# Side-chain swaps in an antibody Fv against an MSP domain-containing protein

The target is an MSP domain-containing protein from Rhabditomorpha.

Target sequence (residues cited without a prefix): MGVELSMNPSRCDIGVAGGTKKYKLINHCDRMLAYKIIINPGSNYSVPENQLYGLIQIGYTAEIDITRKAGKPRPDKMIIQYASVGQDARDPKQSFTTGKPVGEITGETTVKLIAAE

Starting Fv (heavy chain H: and light chain L:, each numbered sequentially): VH: QVQLQQSGPRLVRPSQTLSLTCAISGDSISTRGSFWSWIRQSPSRGLEWLGRTLAYYPGINDYAVSVKSRITVNPDTSRNQFTLQLNSVTPEDTALYYCARIYFGRSAGAAGAFYYWGQGTLVTVSS VL: QSALTQPASVSGSPGQSITISCTGTSSEVELDDFVNWYQQHPDKAPKVLLYEVSKRPSGVSSRFSGSKSGNTASLTISGLQAEDQADYHCSSFLSGNKYVFGGGTKLTVL

All structures and effects on binding described here are computational estimates, and none has been tested by experiment.

## L:L31I

The swap L:L31I in CDR-L1 is predicted to be tolerated, with no clear gain, so the starting design remains the incumbent, the best design so far. Like leucine, isoleucine rests against Pro9, and its backbone adds a hydrogen bond to Asn8. Elsewhere L:Ser95 meets Glu63, while L:Phe34 leaves His28. Either aliphatic side chain appears to suit the proline ring.

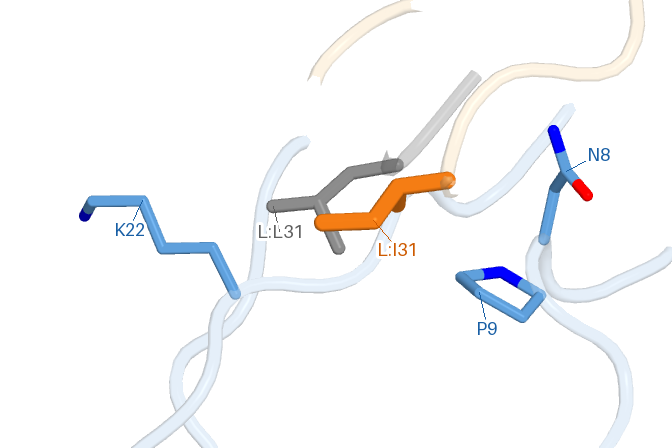
L:L31I beside Asn8, Pro9 and Lys22, with the old side chain in gray, the new one in orange and target residues in blue. In every panel, a dashed line is a polar contact in that particular model; the discussion ignores those that don't recur across predictions.

## L:F93L

In CDR-L3, L:F93L has a neutral predicted effect and is not retained. Phenylalanine lies against Thr61 and hydrogen-bonds to Lys24 through its backbone, whereas leucine only grazes these residues and Gly59. Some packing on Tyr60 and His28 also disappears. New CDR-L1 contacts may compensate: L:Ser27 and L:Leu31 engage Lys24, and L:Asp33 hydrogen-bonds to Asn8.

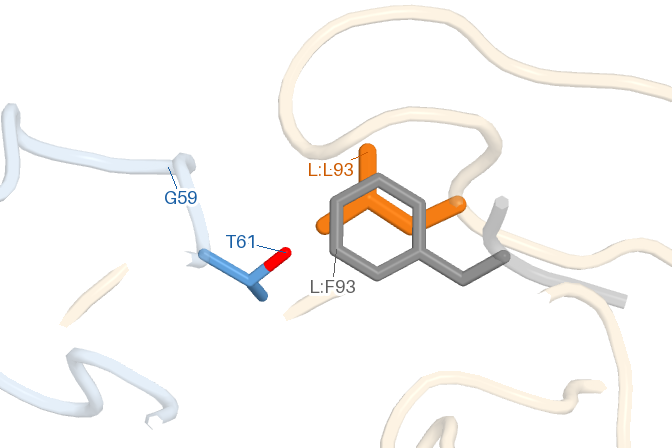
L:F93L with target residues Gly59 and Thr61.

## L:D32N and L:D33Q

Together, the CDR-L1 swaps L:D32N and L:D33Q are predicted to impair binding severely. In the incumbent, L:Asp32 forms a salt bridge with Lys24 and L:Asp33 sits against Asn8. With amides replacing both acids, the candidate cannot be placed reliably on the target. Removing negative charge near a lysine is a plausible cause, although the two swaps cannot be judged separately.

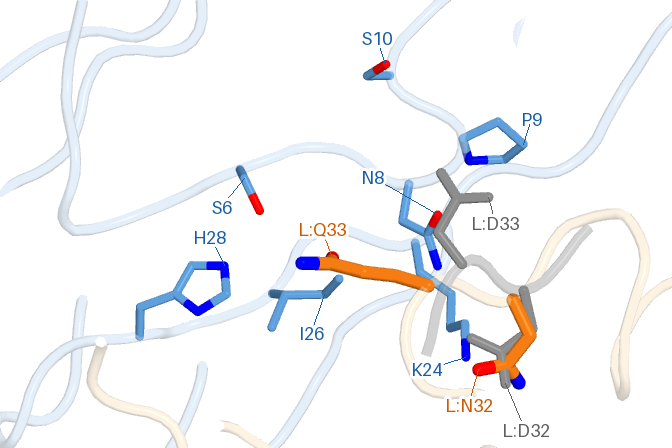
L:D32N and L:D33Q overlaid on the incumbent's pose, near Asn8, Ser10 and Lys24.

## H:R106Y

Predicted binding is essentially unchanged by H:R106Y in CDR-H3, and the incumbent stays. Arginine brushes Glu4 and His28, and tyrosine keeps only a glancing contact with His28. The positive charge therefore seems dispensable in this setting, at least when another large side chain takes its place.

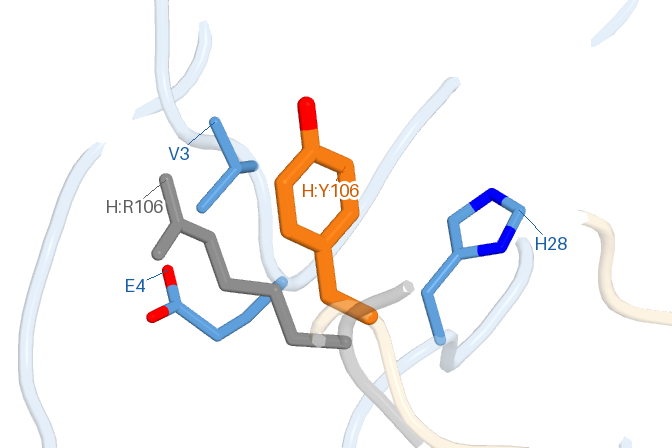
H:R106Y near target residues Val3, Glu4 and His28.

## H:R32D and H:R106D

This candidate pairs H:R32D in CDR-H1 with H:R106D in CDR-H3, and the predicted effect is strongly negative. H:Arg32 lies along Asp30 and Arg31, close to the latter's positive charge. Aspartate might seem to relieve that repulsion, yet no dependable binding arrangement emerges. Its short side chain may give up packing and repel Asp30, while H:Asp106 could be unwelcome near Glu4.

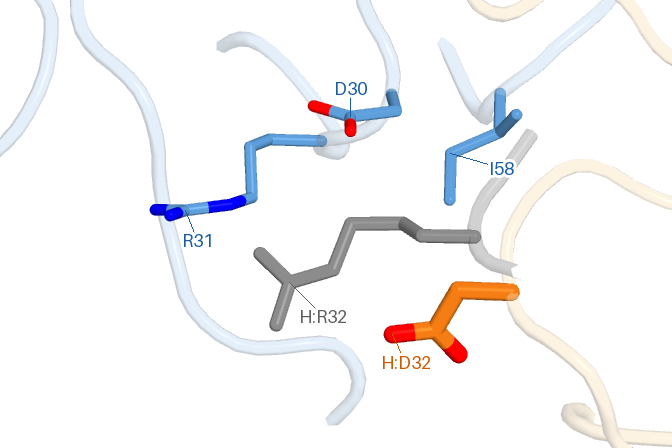
H:R32D with target residues Asp30, Arg31 and Ile58.

## H:Y56S

The CDR-H2 swap H:Y56S is predicted to be damaging. Tyrosine touches Ile58 only lightly, and serine makes no persistent contact with the target. So small a difference hardly explains the result, though the ring may help support the shape of the loop.

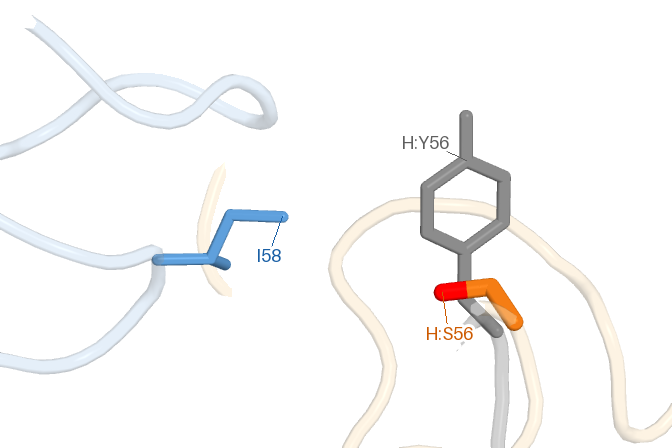
H:Y56S beside target residue Ile58.

## H:L54Q

For H:L54Q, also in CDR-H2, the predicted effect is large and negative. Leucine makes only marginal contact with Gln57 and Ile58, but the glutamine candidate has no well-defined position on the target. Direct contacts do not account for a loss of this size. A polar amide may disturb a hydrophobic patch that organizes the loop near Ile58.

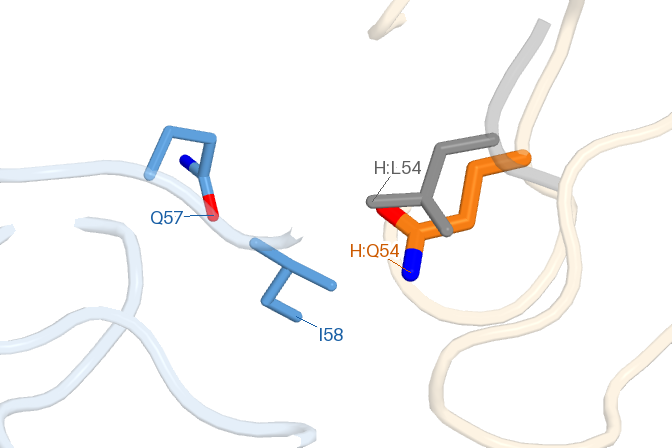
H:L54Q next to target residues Gln57 and Ile58.

## H:F104M

H:F104M in CDR-H3 is predicted to impair binding. Both side chains rest on Gly59, and the candidate even gains a hydrogen bond from L:Asp33 to the Ser10 backbone, so the contacts offer no obvious cause. Because glycine leaves the target backbone exposed, a flat, rigid ring may cover it better than a flexible thioether chain.

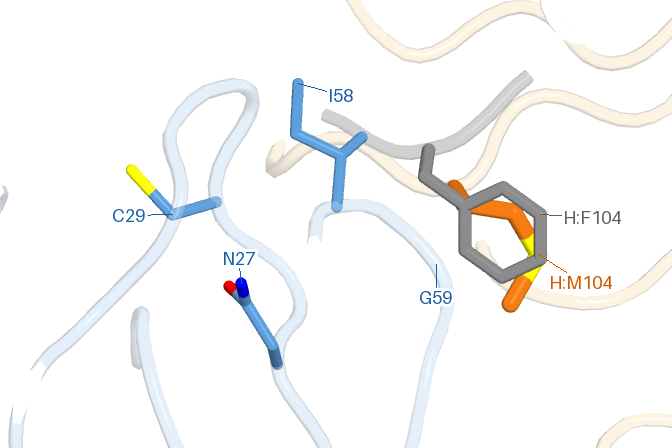
H:F104M among target residues Asn27, Cys29, Ile58 and Gly59.

## H:I60R

Introducing H:I60R into CDR-H2 is predicted to be highly damaging. Isoleucine nestles against Gln57 and Tyr60 of the target, and with arginine the binding mode becomes uncertain. A long, charged side chain probably fits poorly where a compact hydrophobic one meets the tyrosine ring.

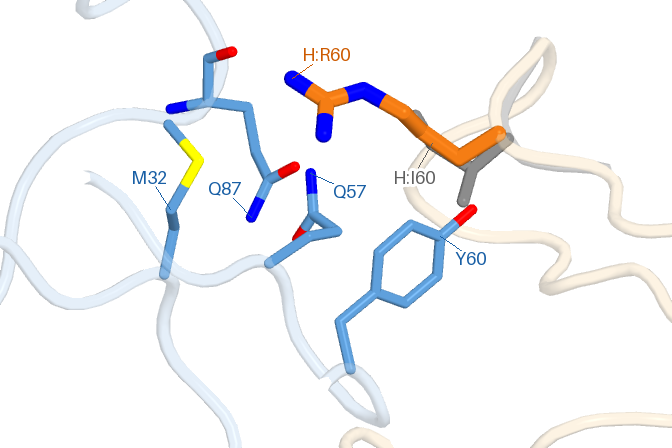
H:I60R superimposed on the incumbent's pose, with Met32, Gln57, Tyr60 and Gln87.

## H:R32K and H:R106A

Combining H:R32K in CDR-H1 with H:R106A in CDR-H3 has a sharply negative predicted effect. The incumbent's H:Arg32 lies against Asp30 and Arg31, and H:Arg106 skims Glu4 and His28, but the candidate yields no trustworthy complex. Keeping a positive charge at H:32 is thus insufficient in this pair. Arginine's broad guanidinium group may matter there, or H:106 may need the bulk that arginine and tyrosine share.

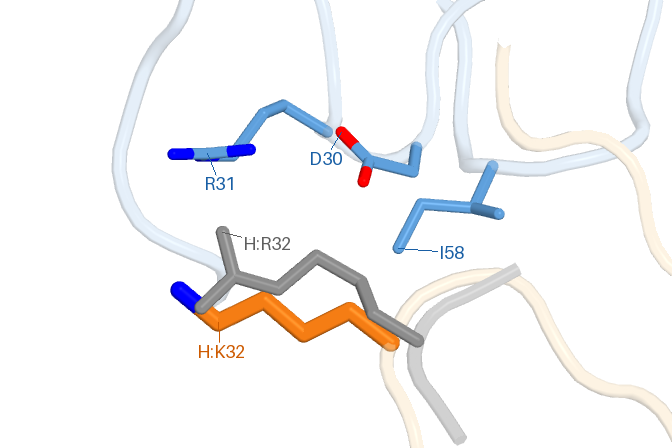
H:R32K alongside target residues Asp30, Arg31 and Ile58.

## H:L54F and L:L31Y

The candidate carrying H:L54F in CDR-H2 and L:L31Y in CDR-L1 is predicted to impair binding. H:Leu54 borders Gln57 and Ile58, and L:Leu31 rests on Pro9. With aromatic rings at both sites, the placement of the Fv is unresolved. Either ring could be too bulky for a space suited to leucine.

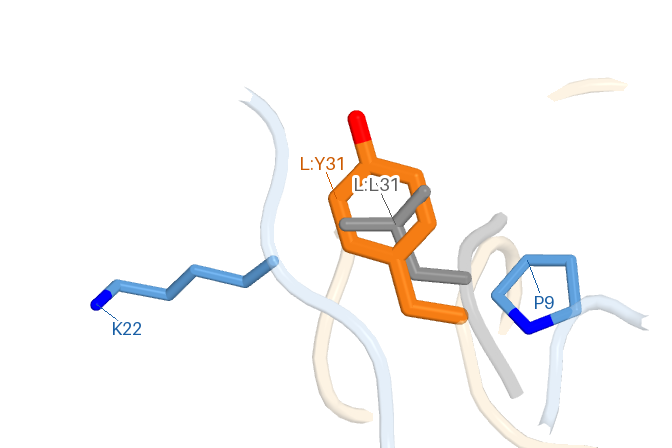
L:L31Y laid over the incumbent's pose, near Pro9 and Lys22.

## H:F35V and L:D33E

H:F35V in CDR-H1 and L:D33E in CDR-L1 are jointly predicted to be very damaging. Beforehand, H:Phe35 covers Ile58 and Tyr60 while L:Asp33 meets Asn8; afterwards, no contacts can be assigned with confidence. Valine may be too short to reach the hydrophobic patch, although the longer acid on the light chain could also contribute.

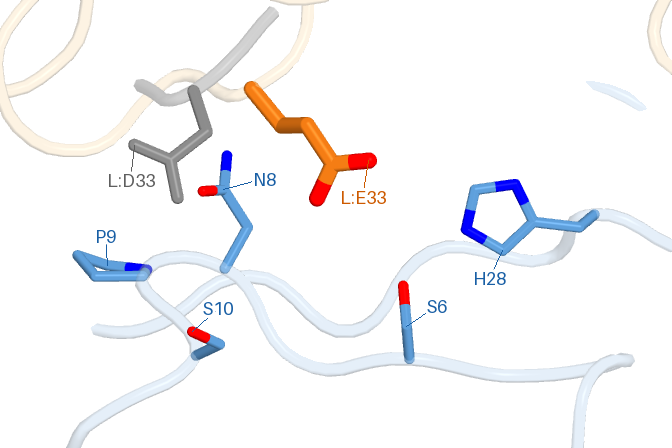
L:D33E mapped onto the incumbent's pose, with Ser6, Asn8, Pro9, Ser10 and His28.

## H:F35R and H:Y57S

With H:F35R in CDR-H1 and H:Y57S in CDR-H2, the predicted effect is strongly negative, and the starting design remains the incumbent. The swaps remove one ring from Ile58 and Tyr60 and another from Gln87, leaving no convincing bound arrangement. Lost aromatic surface and a charge beside Ile58 are both reasonable explanations, and this pair cannot distinguish them.

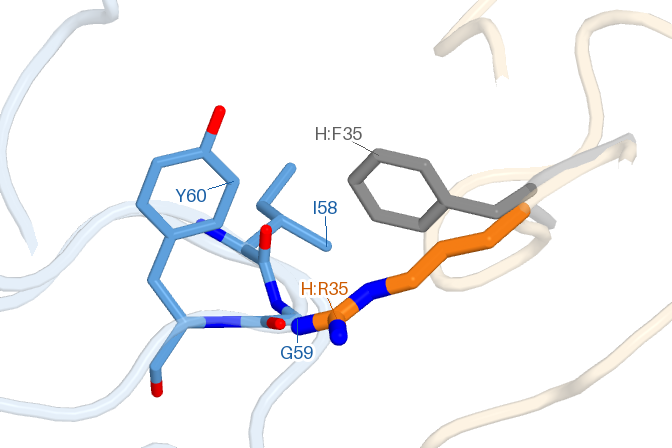
H:F35R overlaid on the incumbent's pose, beside Ile58, Gly59 and Tyr60.

## H:Y103H

The CDR-H3 swap H:Y103H is predicted to improve binding, and this candidate becomes the incumbent. Tyrosine scarcely reaches Asp30, and histidine has no lasting target contact. Elsewhere, Lys24 gains a hydrogen bond from the L:Ser27 backbone and packing from L:Leu31, and L:Asp33 hydrogen-bonds to Asn8. Meanwhile H:Phe35 and H:Ile60 leave Tyr60, and the salt bridge from L:Asp32 to Lys24 is lost, suggesting that it is not essential.

This mixed exchange does not clearly explain the gain. The smaller ring may act indirectly, by changing how the loop or the whole Fv settles.

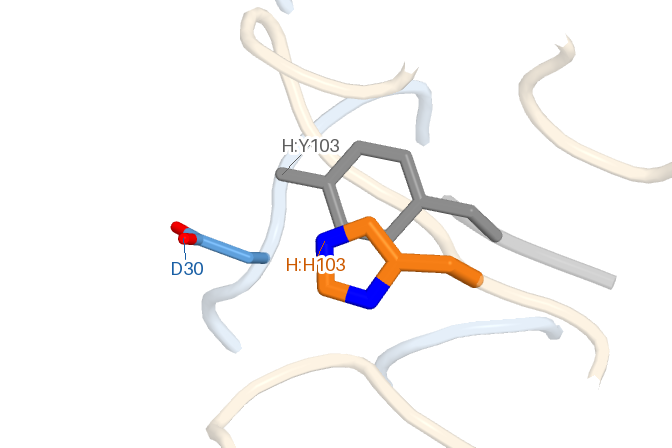
H:Y103H with target residue Asp30.

## H:F104H and L:S27Y

Added to the incumbent bearing H:Y103H, the swaps H:F104H in CDR-H3 and L:S27Y in CDR-L1 are predicted to be damaging and are not kept. H:Phe104 now spans Ile58 and Gly59, whereas histidine reaches only Gly59. L:Tyr27 preserves serine's hydrogen bond to Glu63 but trades the backbone bond to Lys24 for packing.

H:Ile60 regains Gln57 and Tyr60, and L:Phe34 regains His28, while L:Asp33 leaves Ile26 and L:Gly96 loses a backbone hydrogen bond with Thr61. Reduced hydrophobic cover of Ile58 may contribute, and a preference for phenylalanine agrees with H:F104M, but the light-chain swap could share responsibility.

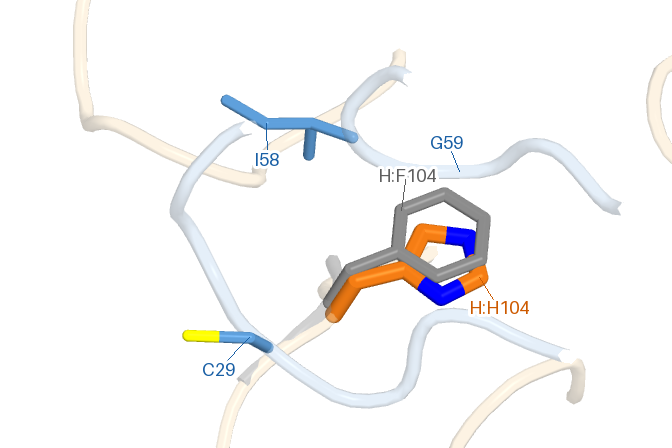
H:F104H near target residues Cys29, Ile58 and Gly59.

## H:G105R and H:G112D

The CDR-H3 pair H:G105R and H:G112D is predicted to be advantageous and joins H:Y103H in the incumbent. H:Gly105 offers only a hydrogen bond between its backbone and that of His28. Arginine keeps this bond while lying against Glu4 and Asp30 and forming salt bridges with both. H:Gly112 has no stable contact, whereas aspartate hydrogen-bonds to His28.

H:Leu54 also settles on Ile58, H:Ile60 returns to Tyr60, and the H:Phe104 backbone bonds to that of Asp30. The light chain gives up the L:Ser27 and L:Leu31 contacts with Lys24 and the L:Asp33 side-chain bond to Asn8. Better charge and hydrogen-bond matching around His28 is a likely source of the gain, though neither swap can be credited alone.

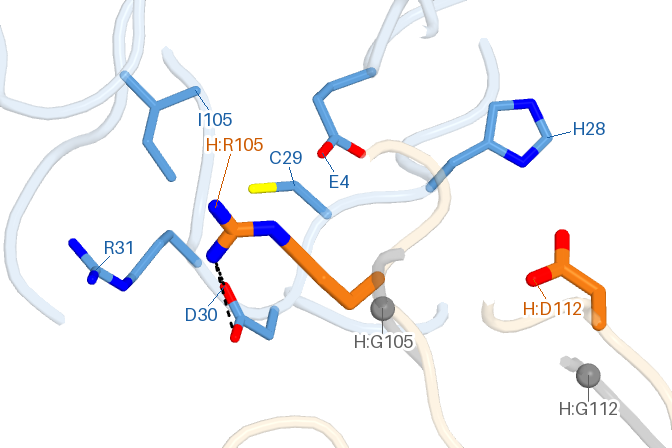
H:G105R and H:G112D with target residues including Glu4, His28 and Asp30.

## The resulting design

The best design overall carries H:Y103H, H:G105R and H:G112D. It is predicted to bind far better than the starting Fv, and its interface is modeled with confidence.

Final sequence: VH: QVQLQQSGPRLVRPSQTLSLTCAISGDSISTRGSFWSWIRQSPSRGLEWLGRTLAYYPGINDYAVSVKSRITVNPDTSRNQFTLQLNSVTPEDTALYYCARIHFRRSAGAADAFYYWGQGTLVTVSS VL: QSALTQPASVSGSPGQSITISCTGTSSEVELDDFVNWYQQHPDKAPKVLLYEVSKRPSGVSSRFSGSKSGNTASLTISGLQAEDQADYHCSSFLSGNKYVFGGGTKLTVL

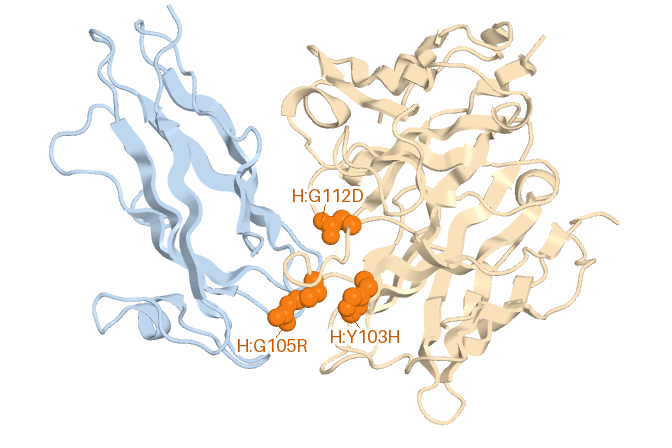
The whole final complex, with the target in pale blue, the binder in pale orange and side chains that differ from the start as orange spheres.

## What the predictions favor

The predictions favor a heavy chain that covers Ile58, Gly59 and Tyr60 with hydrophobic side chains. Single swaps support phenylalanine at H:104, leucine at H:54, tyrosine at H:56 and isoleucine at H:60. The rings of H:Phe35 on Ile58 and H:Tyr57 on Gln87 also seem worth keeping, on evidence from paired swaps only. H:Arg52 and the framework residue H:Asp62 hydrogen-bond to Gly59 and Tyr60, respectively, but have no tested alternatives.

Beside this patch, the favored CDR-H3 has a long cation at H:105 bridging Glu4 and Asp30, an acid at H:112 facing His28, and histidine rather than tyrosine at H:103. H:Arg106 and H:Ser107 add hydrogen bonds around Val3, Glu4 and His28. The light chain contacts Asn8, Pro9, Ile26, His28 and Tyr60, and tolerates isoleucine at L:31 or leucine at L:93 in the starting design.

The predictions argue against shrinking the hydrophobic side chains around Ile58 and Tyr60 or making them polar or charged. They also disfavor neutralizing L:Asp32 and L:Asp33 together, placing rings at both H:54 and L:31, and shortening H:Arg32 and H:Arg106 together, even though H:Arg32 sits beside a like charge on the target.